A binder for this site on NusB, a transcription antitermination protein from Legionella pneumophila, faces a chemically mixed surface. The site is mostly helical, with lysines and arginines lying alongside acidic and hydrophobic side chains, and covering it means displacing water from charges of both signs.

Target sequence: MEKQSIRGKRRARKFALQALYQWLMSGTDLHEIEAQFRTINNMDKVDGEYFCRLLYGIPTHVEALEASLLPYLDREINALNPIELTVLRIGSFELFHCPEIPYKVILDESVSLTKEFGSQEGYRYVNGVLNNLAKQVRSVEVSLDNE

Starting antibody Fv: VH: EVQLVESGGGLVQPGGSLRLSCAASGFDIDFYEMNWVRQAPGKGLEWVGEIWRYASEYTTHYAESVKGRFTISRDDSKNSLYLQMNSLKTEDTAVYYCARLEDDSVYFFGIYYDTAPWGQGTTVTVSS VL: DIVMTQTPLSLSVTPGQPASISCKSSQSLVENDGDTYFNWVLQKPGQSPQRLIYEVSKRASGVPDRFSGSGSGTDFTLKISRVEAEDVGVYYCMQDVGKTTFGQGTKLEIK

This is the structural model for those sequences.
């Protein structure tokens, strides 16, 4: 059970990355994006509820998420690699709105997405930004881990 | 090209030890649980064990036939999987495969992630 | 551990004729998410195993449509509608609910 739940959420993050990247680049309606994804892709092993949580939750919170990331960025939002920006939006959403997921898992999954789909060195940047954000948003959890 | 290559097999006496390696190329193993599967001469496939990802603290599970004697490890920086075999018995004689058993066959950003790969195997013979 | 029992263990088929292989699990392979973690694997002579069918009925990439899988819960079937010479090998059922286990294998030969 735990094994398949972990796989399901990993796949949900991969599909949410692609769907939210489409939303960023095209502005296509989210319901249309979801419908296209379910038609084209094998979604059988994907955590569909978690996929939708990311797909619909992130656009609703995007301004707040970016405001929270801003102190830790080394450049303007519009200068970020679009894949890395989308990963940062997912990671920050999970840090703020998915307290059931440990911060270390969120960071590791974000690094993995960036290694696979982002720029060659982008995973280091994403890791640094989300680590700093986690220290603030998940301060108790981070302090206990460092003990 | 997605590929798994096992090495380290050979002849060893009962009670001995041997360490197998599995080198992955064409994909990054740190995204996946990895598995060892064996096949005794003229017999069927037998799962040996698995190791999960870093996010799952590299949790391992073993078949009862090898529990306590075999240890699976991985080095994600070398894209490699290992099987340490101790207290070997004649019934451990087999071809050993490393495998990614999870099927992740989807199109994603124009990249096709295909079927679960198996290595070509390495032969372990436990004999006096 | 979940025991997977295949029948028959050996099958000799005239080319062009259908073949059917059964696999029974000692417990349900349906998880709480509603999915069934059951697969078929083929090992052709002299080759490593390869995934044939996943999620009971879905063909892996490159698998011809003469292969079909069916079943539910504890009872699963692999059918080949028209056996060809290239289909020879050993067919294994496999579950991935808990610790992975395989059936004993079914050797398919051409008469």
């Amino acid at each position: 059970m735990e094994k398949q739940s972990i796989r399901g959420k990993r796949r949900a993050r991969k599909f949410a990355l692609q769907a939210l990247y489409q939303w960023l680049m095209s502005g296509t309606d989210l319901h249309e994006i979801e419908a296209q994804f379910r038609t084209i892709n094998n979604m059988d092993k994907v955590d569909g509820e978690y996929f939708c949580r990311l797909l619909y939750g992130i656009p609703t919170h995007v301004e707040a998420l970016e405001a929270s990331l801003l102190p830790y960025l080394d450049r303007e939002i519009n200068a970020l690699n679009p894949i890395e920006l989308t990963v940062l939006r997912i990671g920050s959403f999970e840090l703020f709105h998915c307290p059931e997921i440990p911060y270390k898992v969120i960071l590791d999954e974000s690094v993995s997405l960036t290694k696979e789909f982002g720029s060659q060195e982008g995973y280091r940047y994403v890791n640094g930004v989300l680590n700093n954000l986690a220290k603030q948003v998940r301060s108790v959890e981070v302090s206990l881990d460092n003990e | 090209e997605v590929q798994l290559v096992e090495s380290g097999g050979g002849l060893v006496q009962p009670g001995g030890s041997l360490r197998l390696s599995c080198a992955a190329s064409g994909f990054d193993i740190d995204f996946y649980e990895m598995n060892w599967v064996r096949q005794a001469p003229g017999k069927g496939l037998e799962w040996v064990g698995e190791i999960w990802r870093y996010a799952s603290e590299y949790t391992t599970h073993y078949a009862e036939s090898v529990k306590g004697r075999f240890t699976i490890s991985r080095d994600d920086s070398k894209n490699s999987l290992y099987l340490q075999m101790n207290s070997l018995k004649t019934e451990d004689t087999a071809v050993y495969y490393c495998a990614r058993l999870e099927d992740d066959s989807v199109y994603f950003f124009g990249i096709y992630y295909d079927t679960a790969p198996w290595g070509q195997g390495t032969t372990v013979t436990v004999s006096s | 551990d979940i025991v997977m029992t295949q029948t028959p263990l050996s099958l000799s088929v005239t080319p062009g004729q259908p073949a059917s292989i059964s696999c029974k699990s000692s417990q349900s392979l349906v998880e709480n998410d509603g999915d069934t973690y059951f697969n078929w694997v083929l090992q052709k002579p002299g080759q490593s195993p390869q995934r044939l069918i996943y999620e009971v009925s879905k063909r892996a990439s490159g698998v011809p449509d003469r292969f079909s899988g069916s079943g539910s819960g504890t009872d699963f079937t692999l059918k080949i509608s028209r056996v060809e010479a290239e289909d020879v090998g050993v067919y294994y059922c496999m579950q991935d609910v808990g610790k992975t286990t395989f059936g004993q294998g079914t050797k398919l030969e051409i008469k």

All structures and binding effects described here are predicted by computation, and none is measured experimentally. Antibody residues are marked HC (heavy chain) or LC (light chain), unmarked residues belong to NusB, and numbering is sequential along each chain. Each mutant is made from and compared with the baseline, the best design up to that point.

## Mutant 1

With HC F109W/LC K58I/LC V97T, predicted affinity falls, and the starting design remains the baseline. HC F109 in CDR-H3 nestles among L17, Q18, Y21, I83 and F117, LC K58 pairs with D44, and LC V97 has no stable partner. The mutant cannot be placed reliably. An oversized indole or the missing salt bridge could be responsible, but the effects are not separated.

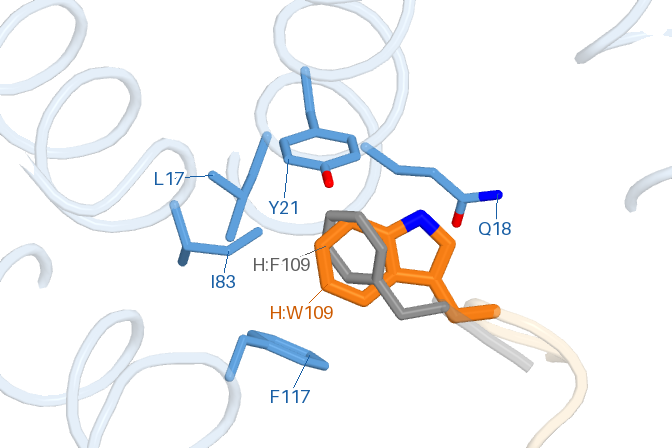
HC F109W is shown near L17, Q18, Y21, I83 and F117, with the old side chain gray, the new one orange and NusB residues blue. Throughout, dashed lines are the polar contacts of just the one model drawn; the text follows the consensus of the predictions, so the two can differ.

## Mutant 2

HC Y54F outperforms the baseline in silico and is carried forward. This CDR-H2 ring keeps its contact with D108 and now also reaches K104. Elsewhere, HC Y107 meets I40 while HC A55 leaves D108. Removing the hydroxyl may let the ring settle against the helix at a lower desolvation cost.

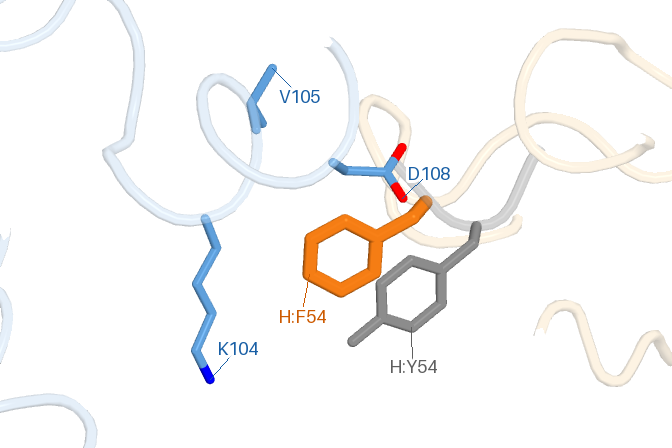
HC Y54F is shown with K104, V105 and D108.

## Mutant 3

Predicted affinity rises with HC D104E/HC V106M/LC V97I, which becomes the baseline. In CDR-H3, HC E104 retains salt bridges to R10 and K14, though it loses R11 and approaches the like-charged E116. HC M106 adds R11 to the F15 contact that valine made, and HC F108 shifts from L17 and Q18 to K14 and F15. LC I97, like its predecessor, only grazes the N-terminus. The longer CDR-H3 side chains plausibly fit better, but no single mutation can be credited.

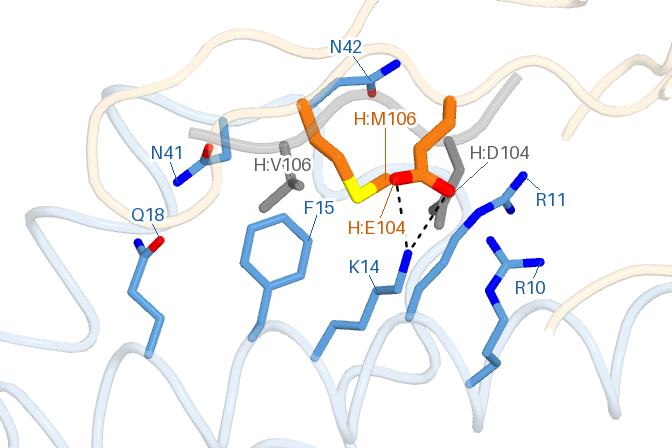
HC D104E/HC V106M is shown with nearby residues including R10, R11, K14 and F15.

## Mutant 4

HC W52D/HC E104W/LC I97N underperforms severely in silico and is discarded. It removes the indole that rests on E2, K3 and I6 and the carboxylate that bridges R10 and K14, whereas LC I97 has little contact to lose. No dependable structure emerges, so attributing the decline to the HC losses is an inference.

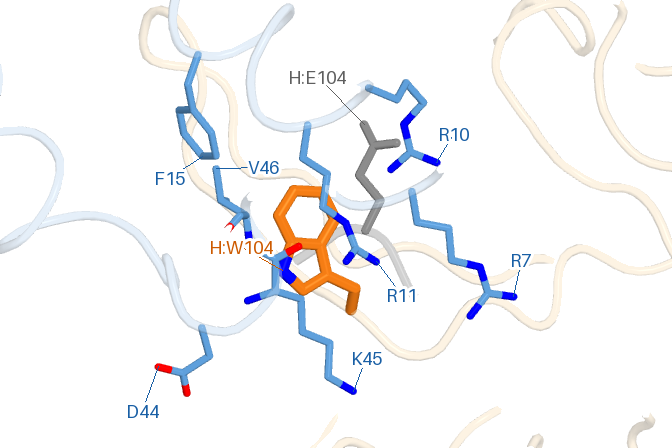
HC E104W, overlaid on the baseline pose, is shown with residues including R7, R10, R11 and F15.

## Mutant 5

HC F108L leaves predicted affinity essentially unchanged and is not adopted. Leucine preserves the ring's contacts with K14, F15 and F117 and adds Q18, while HC M106 picks up K14. This CDR-H3 position appears to accept hydrophobic bulk without requiring aromaticity.

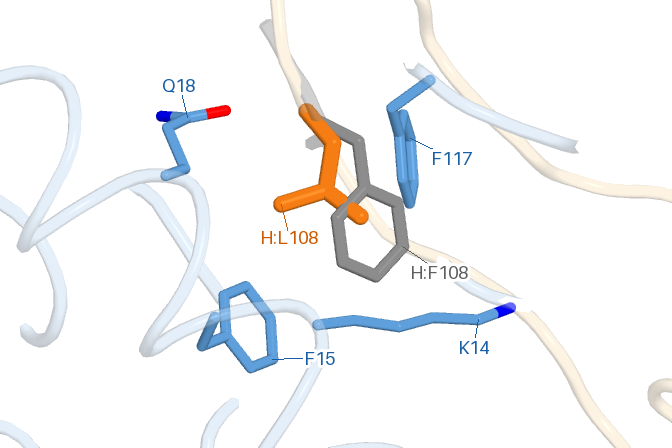
HC F108L is shown among K14, F15, Q18 and F117.

## Mutant 6

HC S56D/LC V30D outperforms in silico, and both mutations join the baseline. HC S56 in CDR-H2 only brushes I6, its replacement sits near the like-charged E109, and LC position 30 has no persistent contact in either form. These local contacts do not explain the gain. Elsewhere, HC E33 bridges to R10, HC A55 regains D108, and HC F31 exchanges K14, S112 and L113 for K115. This rearrangement, or longer-range attraction to the site's basic residues, may contribute.

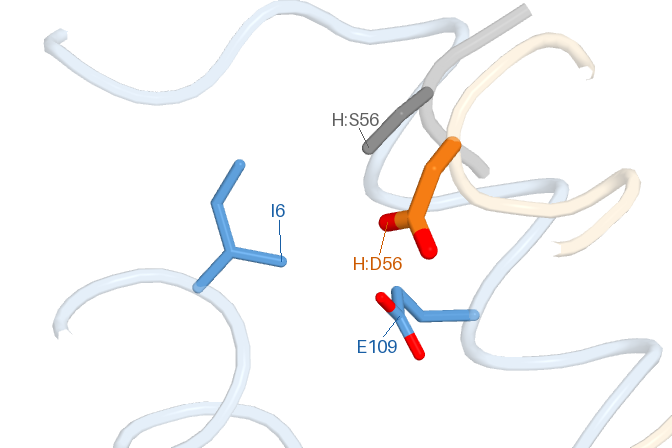
HC S56D is shown with I6 and E109, with the previous binder overlaid on the new pose.

## Mutant 7

Predicted affinity falls with HC F31H, so phenylalanine stays. Both rings lie against K115 and E116 from CDR-H1, and the contacts alone do not distinguish them. The smaller, more polar imidazole may be a poorer partner for the aliphatic stems of those side chains.

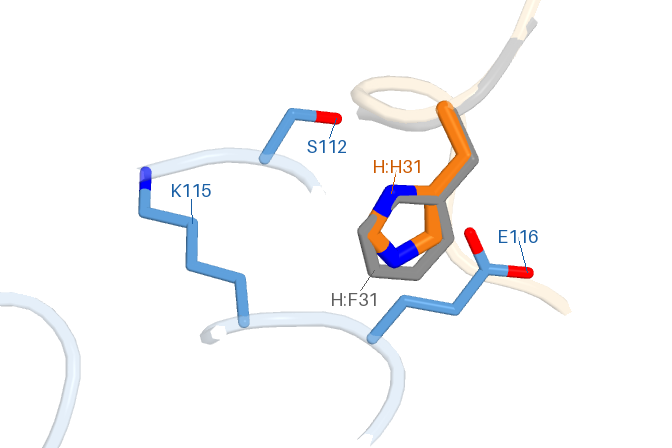
HC F31H is shown beside S112, K115 and E116.

## Mutant 8

For HC D30K/HC Y113F/LC D96P, predicted affinity falls sharply, and the baseline stands. Before mutation, HC D30 lightly touches K115, HC Y113 hydrogen-bonds to E116, and LC D96 makes a salt bridge to R7 and a backbone hydrogen bond to Q4. The mutant's binding mode is uncertain. Any of the changes could hurt: lysine brings positive charge near K115, phenylalanine lacks the hydroxyl, and proline removes an acid while constraining CDR-L3.

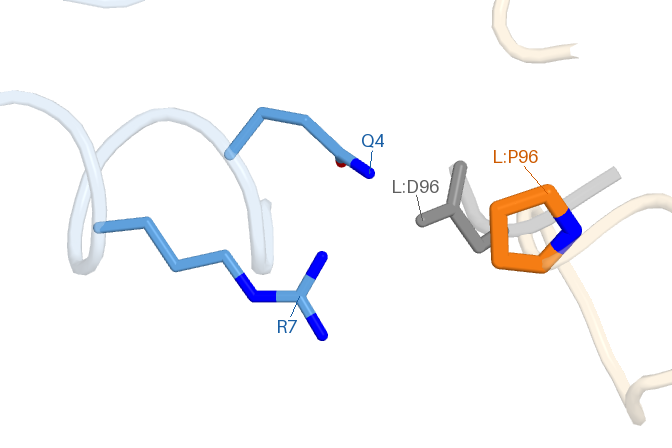
LC D96P is shown with Q4 and R7.

## Mutant 9

HC E104K underperforms by a wide margin in silico and is rejected. The glutamate pairs with R10 and K14, and the lysine mutant yields no trustworthy pose. Charge reversal probably turns attraction to this basic patch into repulsion.

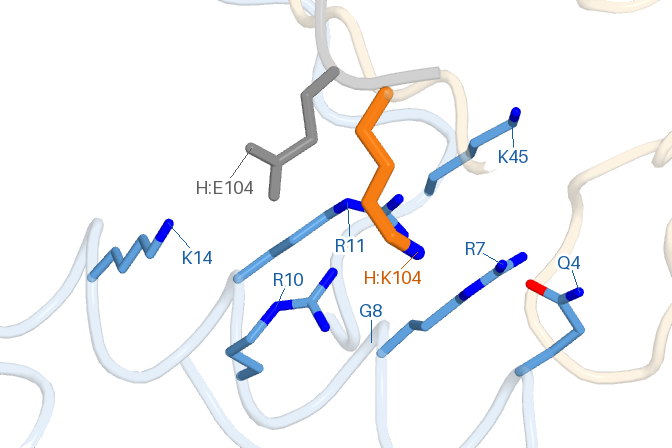
HC E104K, overlaid on the baseline pose, is shown with residues including R7, R10, R11 and K14.

## Mutant 10

Predicted affinity falls steeply with LC G98R, and glycine is retained. The backbone hydrogen bond to K3 survives, so the contacts offer no direct explanation. Arginine may be unwelcome near the basic N-terminal helix, or CDR-L3 may need the conformational freedom of glycine.

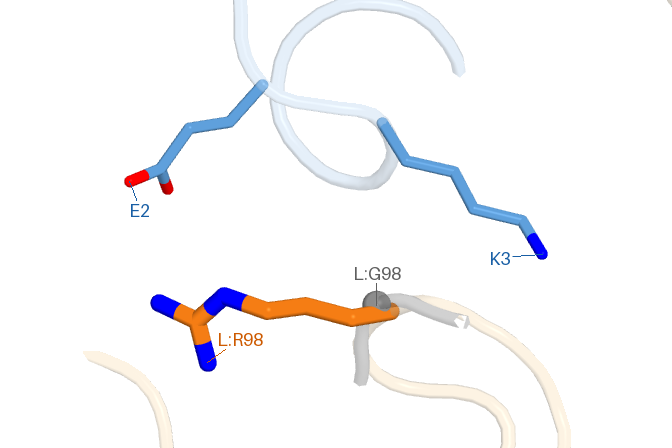
LC G98R is shown next to E2 and K3.

## Mutant 11

HC F31E strongly underperforms in silico and is set aside. Packing against K115 and E116 gives way to contact with S112, and the new carboxylate lies close to that of E116. HC A55 also loses E109, while LC K58 gains a hydrogen bond to N42. Together with HC F31H, this suggests a preference for a nonpolar side chain, with repulsion as an added penalty for glutamate.

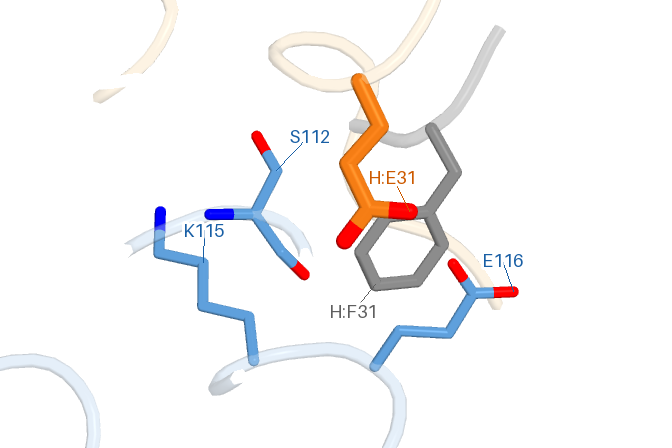
HC F31E is shown beside S112, K115 and E116.

## Mutant 12

HC E102Y/LC I97V brings a large fall in predicted affinity and is not kept. HC E102 in CDR-H3 forms salt bridges with R7, R10 and R11, whereas tyrosine only rests on R7 and hydrogen-bonds to R11. Other ion pairs reshuffle, with HC E104 trading K14 for R11. LC position 97 stays peripheral, making the lost acid the likelier cause, although this pair does not isolate it.

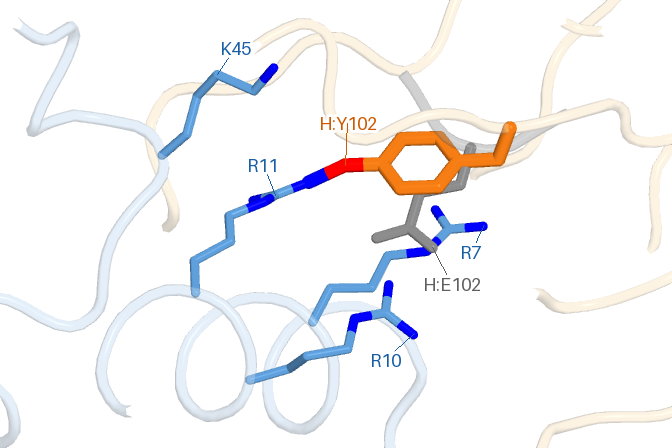
HC E102Y is shown with R7, R10, R11 and K45.

## Mutant 13

HC R53W/HC F108L/LC D96F underperforms heavily in silico, leaving the baseline in place. The mutations remove the charges that link HC R53 to E109 and LC D96 to R7, and the complex cannot be modelled with confidence. Since HC F108L alone is neutral on an earlier baseline, suspicion falls on the exchanges of charged residues for bulky aromatics.

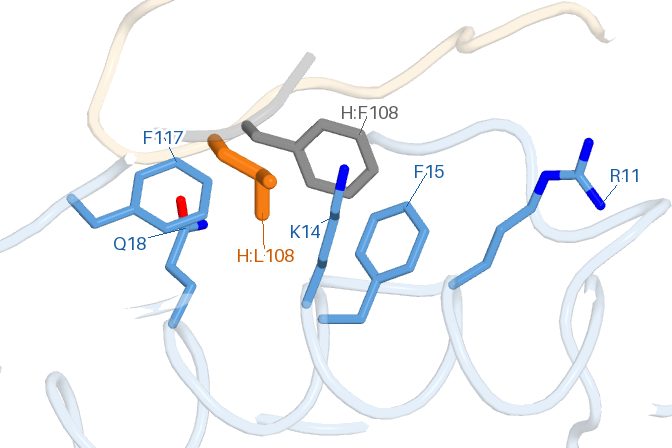
HC F108L is shown with R11, K14, F15, Q18 and F117.

## Mutant 14

With LC T36S, predicted affinity rises, giving a new baseline. Threonine at this CDR-L1 position has no lasting contact, but serine lies against K45. HC M106 also reaches K45 and V46, and HC Y107 gains contact with I40. LC E55 moves away from the like-charged D44, while the salt bridges from HC E33 to R10 and LC K58 to D44 disappear. Removing a methyl group may allow a closer fit to the target loop around K45.

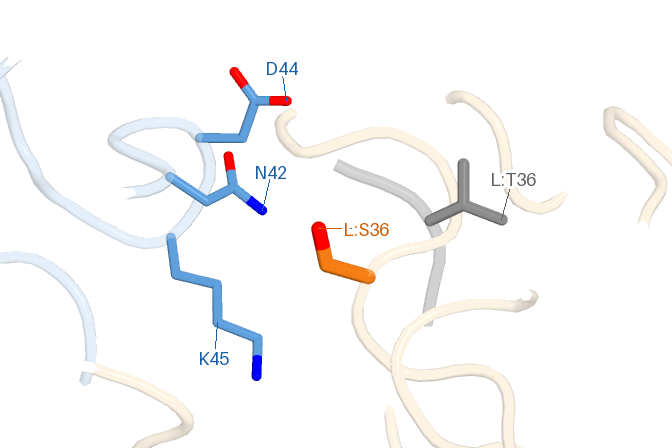
LC T36S is shown with N42, D44 and K45, with the previous binder overlaid on the new pose.

## Mutant 15

LC D33N/LC I97R underperforms in silico and is dropped. Contact with D44 dwindles when LC D33 becomes asparagine, and LC R97 keeps the backbone hydrogen bond to Q4 but not isoleucine's packing there. HC M106 also loses K45. The looser fit may outweigh new backbone hydrogen bonds from LC S36 to K45 and LC D96 to Q4, though each mutation's share is unknown.

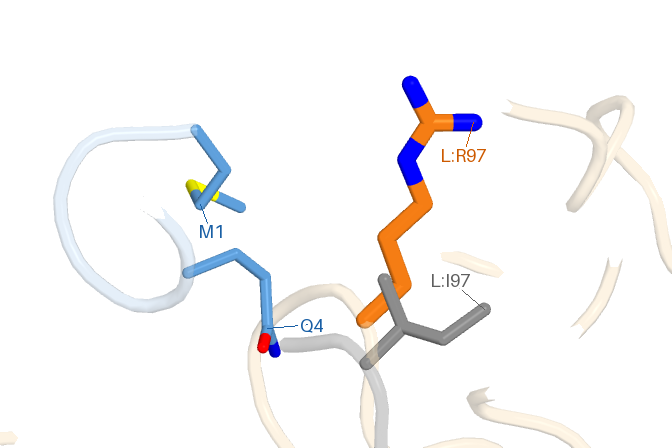
LC I97R is shown near M1 and Q4.

## Mutant 16

Predicted affinity falls far below the baseline with HC R53N/HC Y113A/LC D33M, and none is retained. HC N53 loses arginine's salt bridge to E109 and most of its contact with R10, while HC A55 leaves D108 and E109. HC A113 gives up only glancing contacts with E116 and F117, and LC M33 keeps D44 while adding K45. Loosening of CDR-H2 is a plausible but unisolated cause.

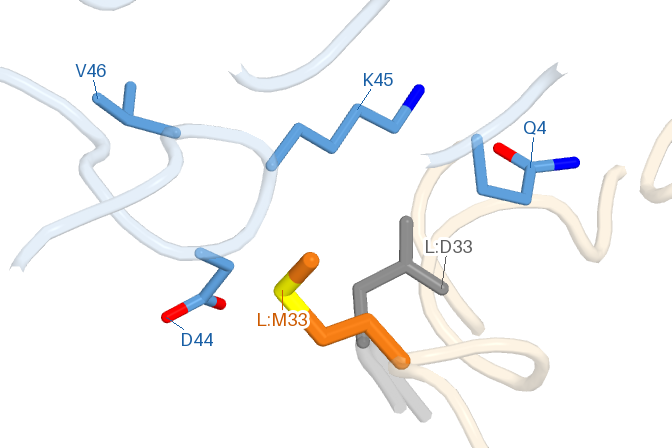
LC D33M is shown with Q4, D44, K45 and V46.

## Mutant 17

On its own, HC E102Y greatly underperforms in silico, so glutamate remains. Tyrosine touches R7 and K45 and hydrogen-bonds to R11, but the salt bridges to R7, R10 and R11 are gone. HC M106 and HC Y107 also withdraw from K45, V46 and I40, although HC D56 finds R10. This mutation suffices for a large predicted loss, probably because a neutral ring cannot offset the clustered arginine charges.

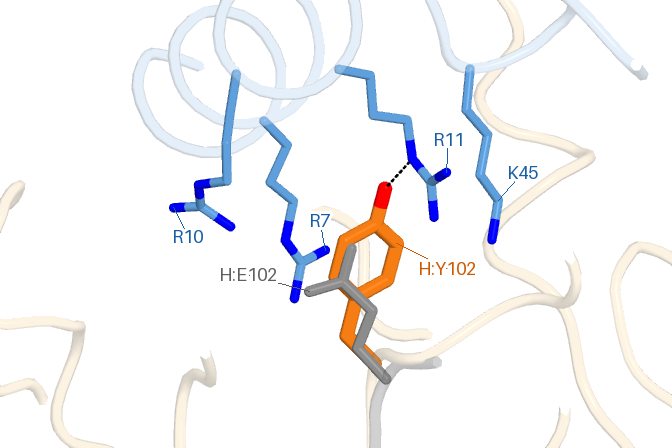
HC E102Y is shown among R7, R10, R11 and K45.

## Final design and site preferences

The best design overall is mutant 14, which carries HC Y54F/S56D/D104E/V106M and LC V30D/T36S/V97I. It far outperforms the starting Fv in silico, and its interface is modelled with confidence.

Final sequence: VH: EVQLVESGGGLVQPGGSLRLSCAASGFDIDFYEMNWVRQAPGKGLEWVGEIWRFADEYTTHYAESVKGRFTISRDDSKNSLYLQMNSLKTEDTAVYYCARLEDESMYFFGIYYDTAPWGQGTTVTVSS VL: DIVMTQTPLSLSVTPGQPASISCKSSQSLDENDGDSYFNWVLQKPGQSPQRLIYEVSKRASGVPDRFSGSGSGTDFTLKISRVEAEDVGVYYCMQDIGKTTFGQGTKLEIK

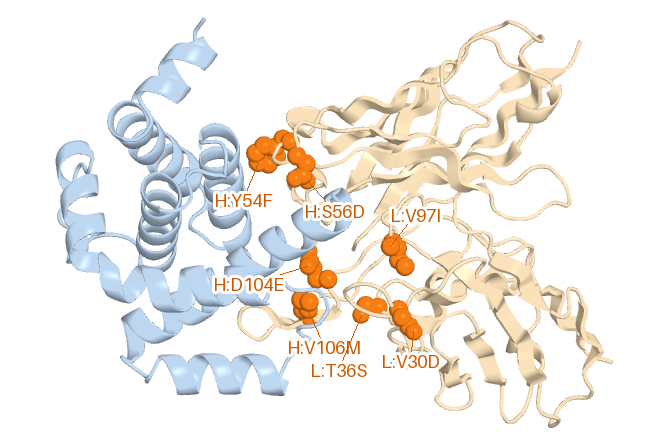
The final complex is shown with NusB pale blue, the Fv pale orange and side chains that differ from the start as orange spheres.

The predictions favor acidic side chains facing the basic stretch from K3 to K14. The clearest cases are HC E102, against R7, R10 and R11, and HC E104, which engages R10, R11 and K14 in the final model. HC E33, HC E50 and LC D96 extend this network over K3 and R7, while HC R53 pairs with E109 and HC D30 with K115, although none of these is tested alone.

Around the ion pairs, the models favor nonpolar packing: HC F31 on K115 and E116, HC F54 on D108, V111 and S112, and phenylalanine or leucine at HC position 108. HC W52 covers K3 and I6, HC M106 reaches from F15 to V46, and HC F109 occupies the patch around Y21 and I83, though these positions are varied only in combination. Small residues are preferred at LC S36, beside K45, and LC G98, beside K3.

The predictions argue against replacing the acid at HC position 102 with tyrosine, reversing the charge at HC position 104, making HC position 31 polar, or placing arginine at LC position 98. Combinations that remove HC W52, HC R53 or LC D96 also carry large predicted penalties.